Tuning a helical minibinder against METTL23

The target was the histone-arginine methyltransferase METTL23, and the starting design was a 68-residue minibinder. All structures were computed, and every change in binding is a model's prediction rather than a measurement.

Target sequence: TYVWPCAVVLAQYLWAHRRSLPGKRVLEIGAGVSLPGVVAARCGAQVILSDSEELPQCLQSCRSSCLMNRLPHVPVLGLTWGRVSPELLSLAPIDIILGSDVFFDPKDFEDILTTIYFLLEKNPQAQFWTTYQVRSADWSIEALLYKWNLKSIHIPLHSFGADKEHLASSSMPGRHTIEMMIISLAQ

Starting design: MAKLRAKKKGKKKEAEELIEIILNFLVEIFKELDIPEEEIEELIEGWEQLLEDYQLQEIEEEEEEEEQ

Here is the predicted structure of the unmutated complex.
């Protein structure tokens, strides 16, 4: 599933904080067309793009984005949520994990958060930056965050200009339900 | 029938708006990064094609799933 408004919002956040990105090590999960990851790389971050091993079209979209954006050194990895793999185990240190609209199916929520927990435990100073569209009032990841010793901070969209009129005046579904969180290890 | 055609028309219009938003954002970024105008034009054409291909692929996958 693609939901480009979430990717645009996350890319806007990256752009707003672009001065802090040079040299940062960034992994994008569920990357798809990889707009956030490409923006991060263009701002000087060392980026790895990833999507499910079982979604070859998404992995190909990642590779195409890298080629056309002249980013020949950006690796593209298959990483399946909730699965421990050699690729996951061998990742170099990470500062920021990106995920736009990865919380779209509640059946995947725990798999996503276990992967995030694994990465954050290996990289305790890292943060997971995520944008998502809330599709049901009953959605709750709070119990899962508590279960996996994770905490979240919600980032208001207006604080980085992502509530601008052209997004707000768009007829796109879900623009008013996009939220951003930063998730880290609870202490 | 008419409901199905309206859904496809609305989905195409929505996707065109999303693509325009993404391309405008990218133009702003590329200009701020001092990328030459000719290179920006090539990058934007590439992004537009990628986004259109991704959108078309999504529609075809939904149609194939419905046939099964």
């Amino acid at each position: 599933t693609y939901v480009w408004p979430c990717a645009v919002v996350l890319a806007q956040y990256l752009w707003a904080h672009r001065r802090s990105l040079p040299g940062k090590r960034v992994l994008e999960i569920g990357a798809g067309v990889s707009l956030p990851g490409v923006v991060a790389a263009r701002c000087g971050a060392q980026v790895i793009l990833s999507d499910s091993e079982e979604l070859p079209q998404c992995l190909q979209s990642c590779r195409s984005s890298c080629l056309m954006n002249r980013l020949p050194h950006v690796p593209v990895l298959g990483l399946t949520w909730g699965r421990v793999s050699p690729e996951l185990l061998s990742l170099a240190p990470i500062d920021i994990i990106l995920g736009s609209d990865v919380f779209f199916d509640p059946k995947d929520f725990e798999d996503i958060l276990t992967t995030i927990y694994f990465l954050l435990e290996k990289n305790p100073q890292a943060q997971f930056w995520t944008t998502y569209q809330v599709r049901s009032a009953d959605w709750s990841i709070e119990a899962l965050l508590y279960k996996w010793n994770l905490k979240s901070i919600h980032i208001p969209l207006h604080s980085f200009g992502a509530d601008k009129e052209h997004l707000a005046s768009s007829s796109m579904p879900g623009r008013h339900t996009i939220e951003m969180m930063i998730i880290s290890l609870a202490q | 029938m008419a409901k199905l055609r309206a859904k496809k028309k609305g989905k195409k219009k929505e996707a065109e708006e999303l693509i325009e938003i993404i391309l405008n954002f990218l133009v702003e970024i590329f200009k701020e990064l001092d990328i030459p105008e000719e290179e920006i034009e090539e990058l934007i054409e590439g992004w537009e094609q990628l986004l259109e291909d991704y959108q078309l692929q999504e529609i075809e996958e939904e149609e194939e799933e419905e046939e099964q």

The binder laid its second and third helices against a largely helical face of the target. The second ran along the target's Trp4, Val8, Leu35 and Trp15. The third set the binder's Trp47 among the target's Val33, Leu35 and Val38, with a hydrogen bond to Asn69. Binder glutamates paired with the target's Arg18 and Arg70. Every substitution below is in the binder.

1. I22A+E42Q changed Ile22, which sat against the target's Trp4, Val8 and Leu35, and Glu42, which formed a salt bridge with its Arg70. Predicted affinity decreased. Ala22 only grazed Val8 and Gln42 had no steady partner, so lost hydrophobic packing, lost charge pairing or both could be responsible.

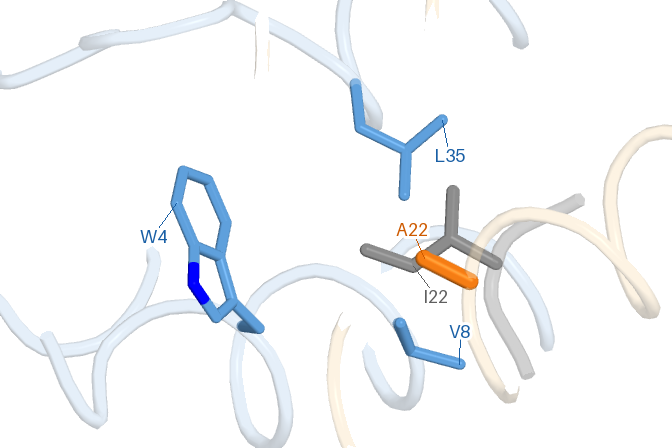
I22A beside the target's Trp4, Val8 and Leu35, with the old side chain gray, the new one orange and target residues blue. Dashes in these pictures mark polar contacts in a single prediction; the text follows the consensus of the predictions, so the two can differ.

2. L18Y+I21V altered Leu18, which touched the target's Trp4, Pro5 and Met172, and Ile21, which touched its Leu167 and Met172. Predicted binding held steady. Both new residues lost Met172 but kept their other partners, suggesting some tolerance at this edge.

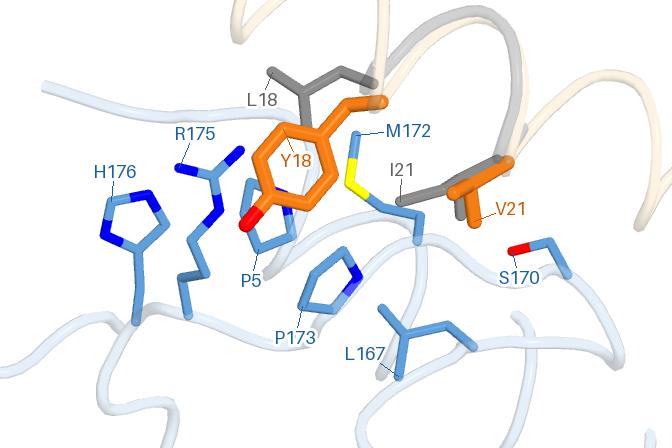
L18Y+I21V near the target's Pro5, Leu167, Met172 and His176.

3. In Q55D+Q57H+E58F, the binder's Gln55 and Glu58 had only brushed the target's N-terminus, while its Gln57 had hydrogen-bonded to the target's own Gln57. The set was predicted to diminish binding. None of the replacements made steady contact, and losing that hydrogen bond may have contributed.

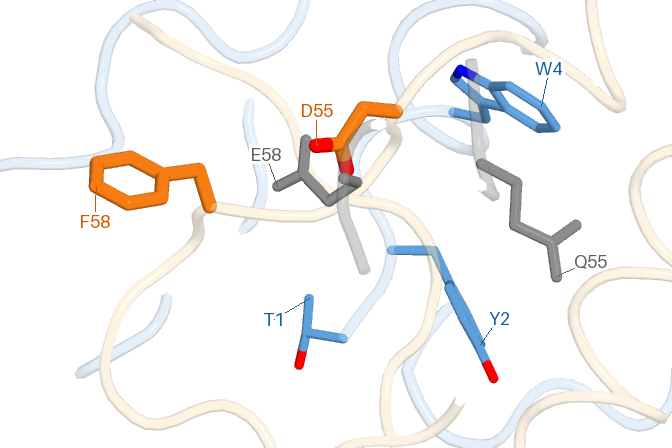
Q55D+E58F beside the target's Thr1, Tyr2 and Trp4.

4. I19Y+I22L replaced Ile19, which rested on the target's Trp4, and Ile22, which met its Trp4, Val8 and Leu35. Predicted affinity decreased sharply. The binder could no longer be placed with confidence, leaving no contacts to interpret. A bulky tyrosine or a differently branched leucine might have spoiled the fit around Trp4.

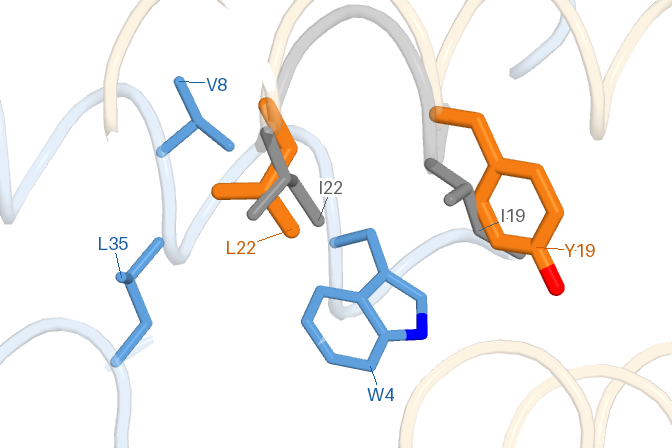
I19Y+I22L with the target's Trp4, Val8 and Leu35.

5. I35V+Q57W changed loop residue Ile35, which skimmed the target's Arg42, and the binder's Gln57, hydrogen-bonded to the target's Gln57. The pair was predicted to boost binding and was carried forward as the best design so far. Val35 still skimmed Arg42, whereas Trp57 lay against the target's Gln57 and Cys58. The broad indole ring is the likelier contributor, though it was never tested alone.

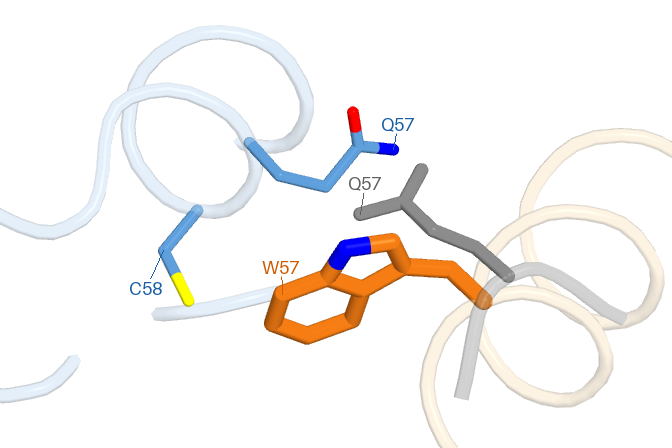
Q57W beside the target's Gln57 and Cys58.

6. Next came L18Y+I29V+Y54F. In the best design so far, Leu18 touched the target's Pro5, Ile29 its Trp15 and Val39, and Tyr54 its Trp4, Gly32, Val33, Cys58 and Ser61. Predicted affinity increased, and all three substitutions were kept. Tyr18 spanned Trp4, Pro5, Met172 and His176, while Val29 gave up Val39 and Phe54 gave up Trp4. Wider aromatic packing or removal of a hydroxyl may have helped, but L18Y had brought no gain in trial 2 with a different partner.

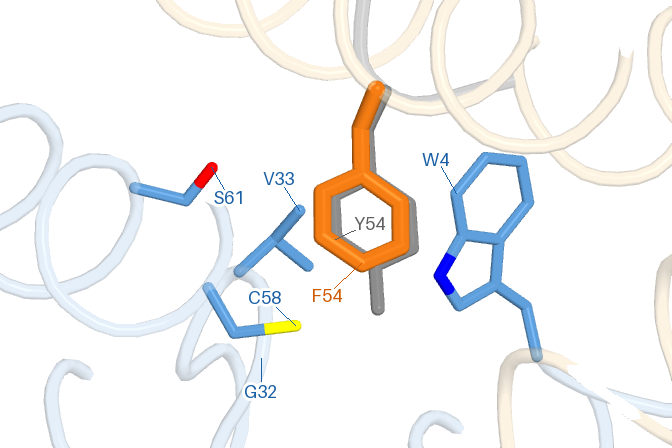
Y54F among the target's Trp4, Gly32, Val33, Cys58 and Ser61.

7. I21V+I22T+E58K altered Ile22, on the target's Trp4, Val8 and Leu35, along with Ile21 and Glu58, which now made only glancing contacts. Predicted affinity stayed about level. Thr22 retained only Val8, while Val21 met the target's Glu165 and Leu167. Threonine branches at the beta carbon like isoleucine, which may explain the tolerance, although Val21 could have compensated.

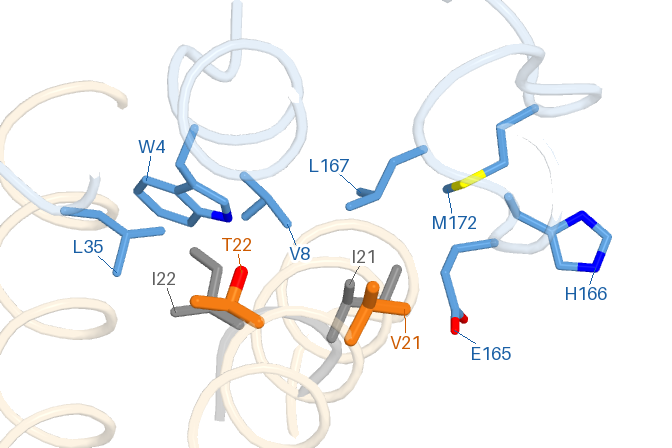
I21V+I22T near the target's Trp4, Val8, Leu35, Glu165 and Leu167.

8. G10R+E17A+V35E replaced Gly10, which had no steady partner, Glu17, which leaned on the target's Met172, and Val35, near its Arg42. No real change in binding was predicted. Ala17 touched the target's Pro173, and Glu35 formed salt bridges with its Arg42 and Arg70. Competition from water may limit the value of such pairs.

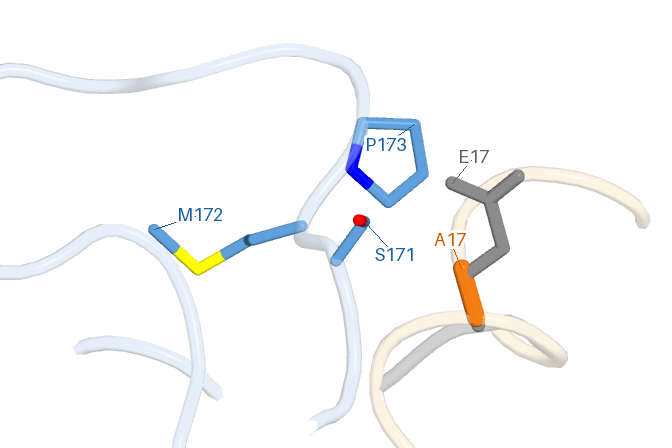
E17A beside the target's Ser171, Met172 and Pro173.

9. L4A+L26A+E32T involved Leu4, which was off the interface, Leu26, which touched the target's Leu35, and Glu32, which lay on its Trp15 and paired with its Arg18. The combination was predicted to diminish binding greatly. Ala26 lost contact, and Thr32 kept Trp15 without the salt bridge. Either a hydrophobic gap or the missing charge could account for this.

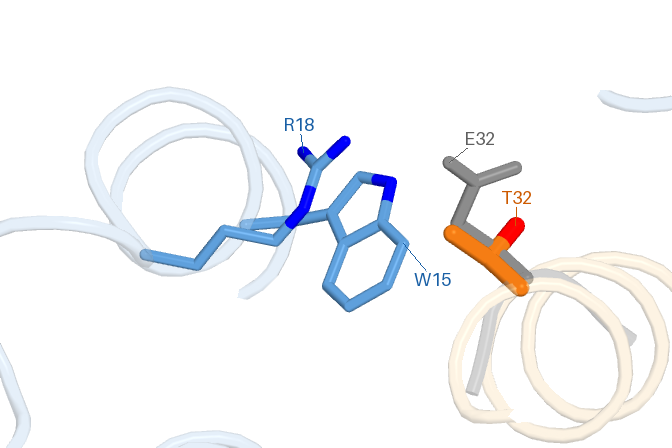
E32T beside the target's Trp15 and Arg18.

10. E38A+L56E changed two third-helix residues with no steady hold on the target. Predicted affinity was essentially unchanged. Neither replacement engaged the target, as expected if both positions face solvent.

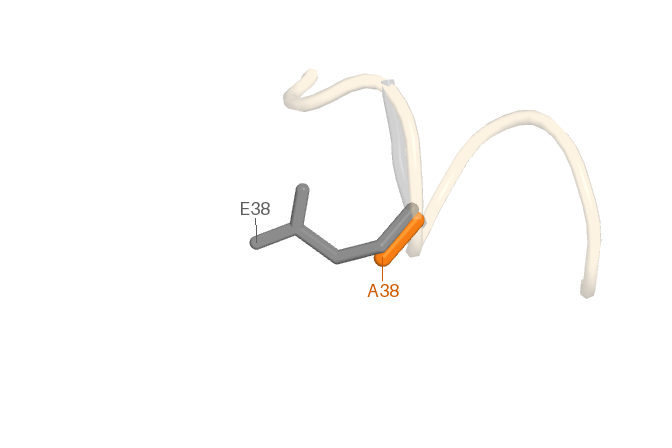
E38A, with no target residue close enough to be drawn.

11. With N24D+Q55L, the residues replaced were Asn24, clear of the target, and Gln55, which grazed its Trp4. Binding was predicted to remain similar. Neither new side chain found a steady partner, so leucine's hydrophobicity apparently went unused.

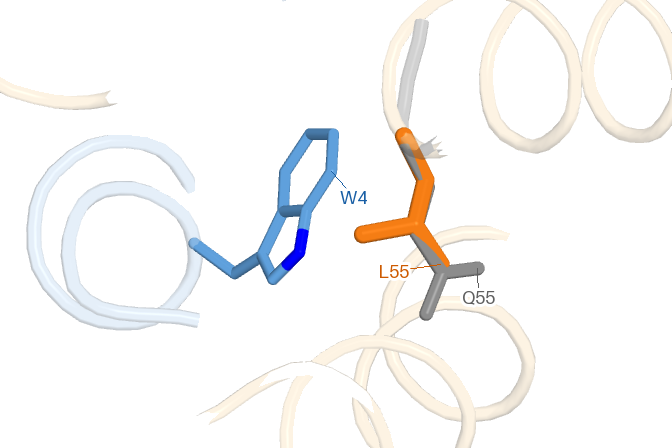
Q55L near the target's Trp4.

12. E17A+E58K removed two binder glutamates, one against the target's Met172 and the other just reaching its Val3. Predicted affinity hardly moved. Ala17 made no steady contact and Lys58 still brushed Val3, suggesting that neither acid mattered much.

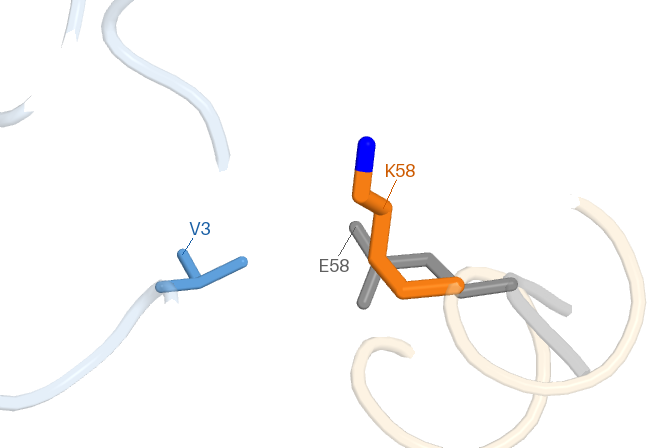
E58K near the target's Val3.

13. A6K+G10K put lysines at first-helix and loop positions that lacked steady target contacts. The binding prediction stayed much the same. Lys10 just reached the target's Pro173 and Lys6 stayed clear, probably leaving both charges in solvent.

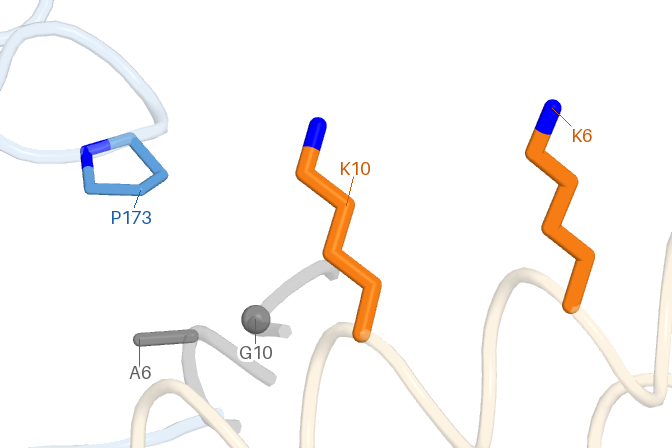
A6K+G10K near the target's Pro173, with the old binder laid onto the new pose.

14. K3R+I22M+F30M changed Lys3, away from the interface, Ile22, on the target's Trp4, Val8 and Leu35, and Phe30, which skimmed its Arg42 and Asn69. A large decrease in predicted affinity followed. Met22 lost Leu35, and Met30 had no steady contact. Unbranched methionine may fit poorly at position 22, though Phe30 might also have braced the binder's own helices.

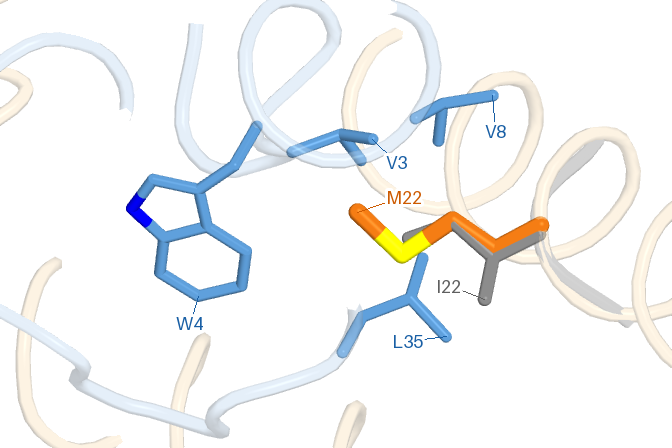
I22M among the target's Val3, Trp4, Val8 and Leu35.

15. L26E+L33I replaced Leu26, on the target's Leu35, and Leu33, against its Trp15 and Arg42. Predicted affinity decreased steeply. Glu26 still met Leu35, placing a charge against a hydrophobic side chain, which is usually costly. Ile33 lost Arg42, and the binder's Phe25, Leu43 and Trp47 also shed contacts, suggesting a wider loosening.

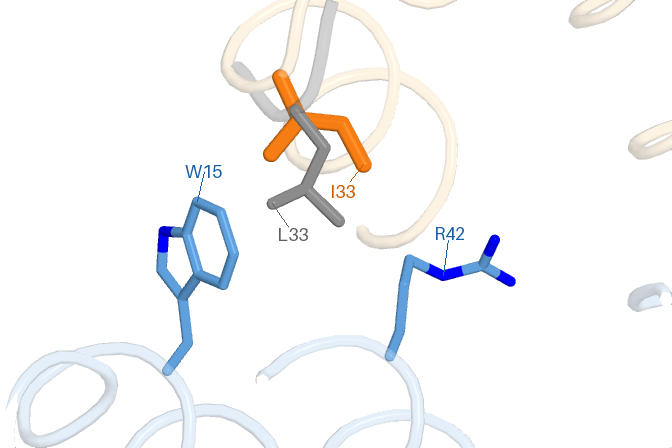
L33I beside the target's Trp15 and Arg42.

16. Y18I+E32P+E42F altered Tyr18, which spanned the target's Trp4, Pro5, Met172 and His176, and the glutamates paired with its Arg18 and Arg70. Together they were predicted to diminish binding severely. The binder shifted, both salt bridges vanished, and Ile18 kept only Trp4 and Pro5. Proline may also have distorted the second helix, but the causes cannot be separated.

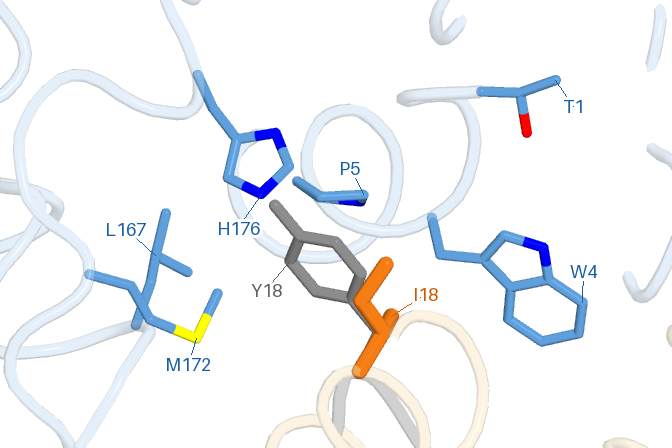
Y18I near the target's Trp4, Pro5, Met172 and His176.

17. A6S+E39K changed Ala6, off the interface, and Glu39, which formed salt bridges with the target's Arg42 and Arg70. Predicted binding was little affected. Lys39 sat close to the like-charged Arg70, and the binder's Glu42 lost its bridge too, implying that these pairings contributed little.

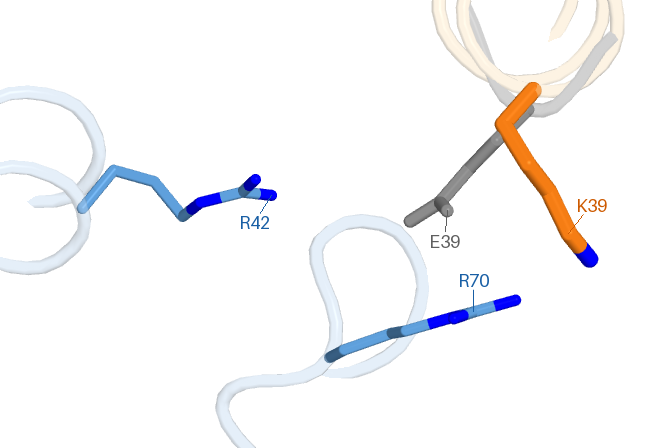
E39K beside the target's Arg42 and Arg70.

18. K3H+K11L replaced Lys3, which had no steady partner, and loop residue Lys11, which brushed the target's Thr1. Predicted affinity showed no clear change. Leu11 settled against the target's Tyr2, a contact perhaps too peripheral to matter.

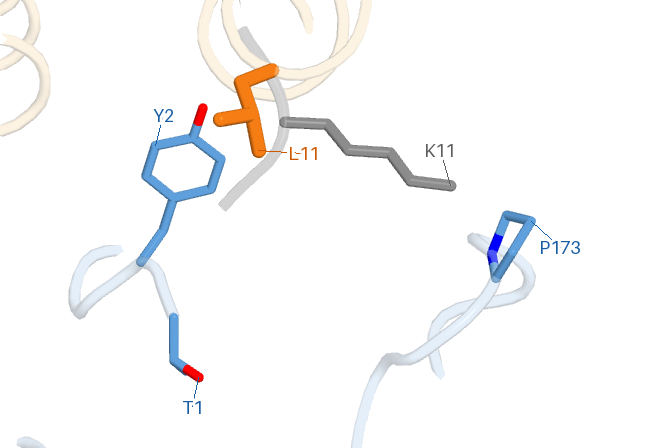
K11L near the target's Thr1, Tyr2 and Pro173.

The best design overall came from trial 6 and carried L18Y+I29V+I35V+Y54F+Q57W. Its interface was modelled with confidence, and it was predicted to bind better than the start.

Final design: MAKLRAKKKGKKKEAEEYIEIILNFLVEVFKELDVPEEEIEELIEGWEQLLEDFQLWEIEEEEEEEEQ

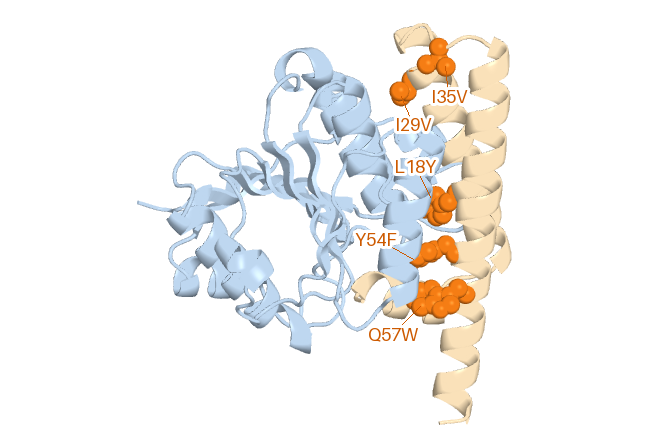
The final complex, with the target pale blue, the binder pale orange and side chains that differ from the start as orange spheres.

The predictions favor a continuous hydrophobic face toward this target. On the binder's second helix, that means Ile19 and a beta-branched residue at 22 by the target's Trp4 and Val8, Leu26 on its Leu35, and Phe25, Val29 and Leu33 along its Trp15. On the third, Leu43, Trp47, Leu50 and Leu51 cover the region around the target's Val33 and Asn69, though none was varied. Aromatics at the ends, the binder's Tyr18, Phe54 and Trp57, came with the predicted gains.

Among the binder's charges, Glu32 opposite the target's Arg18 looks worth keeping, whereas pairing with the target's Arg70 seems dispensable. The binder's first helix and adjoining loop tolerated several changes. The predictions argue against alanine, leucine or methionine at binder position 22, a small or charged residue at 26, and threonine or proline at 32. Because substitutions always came in groups, each of these preferences remains an inference.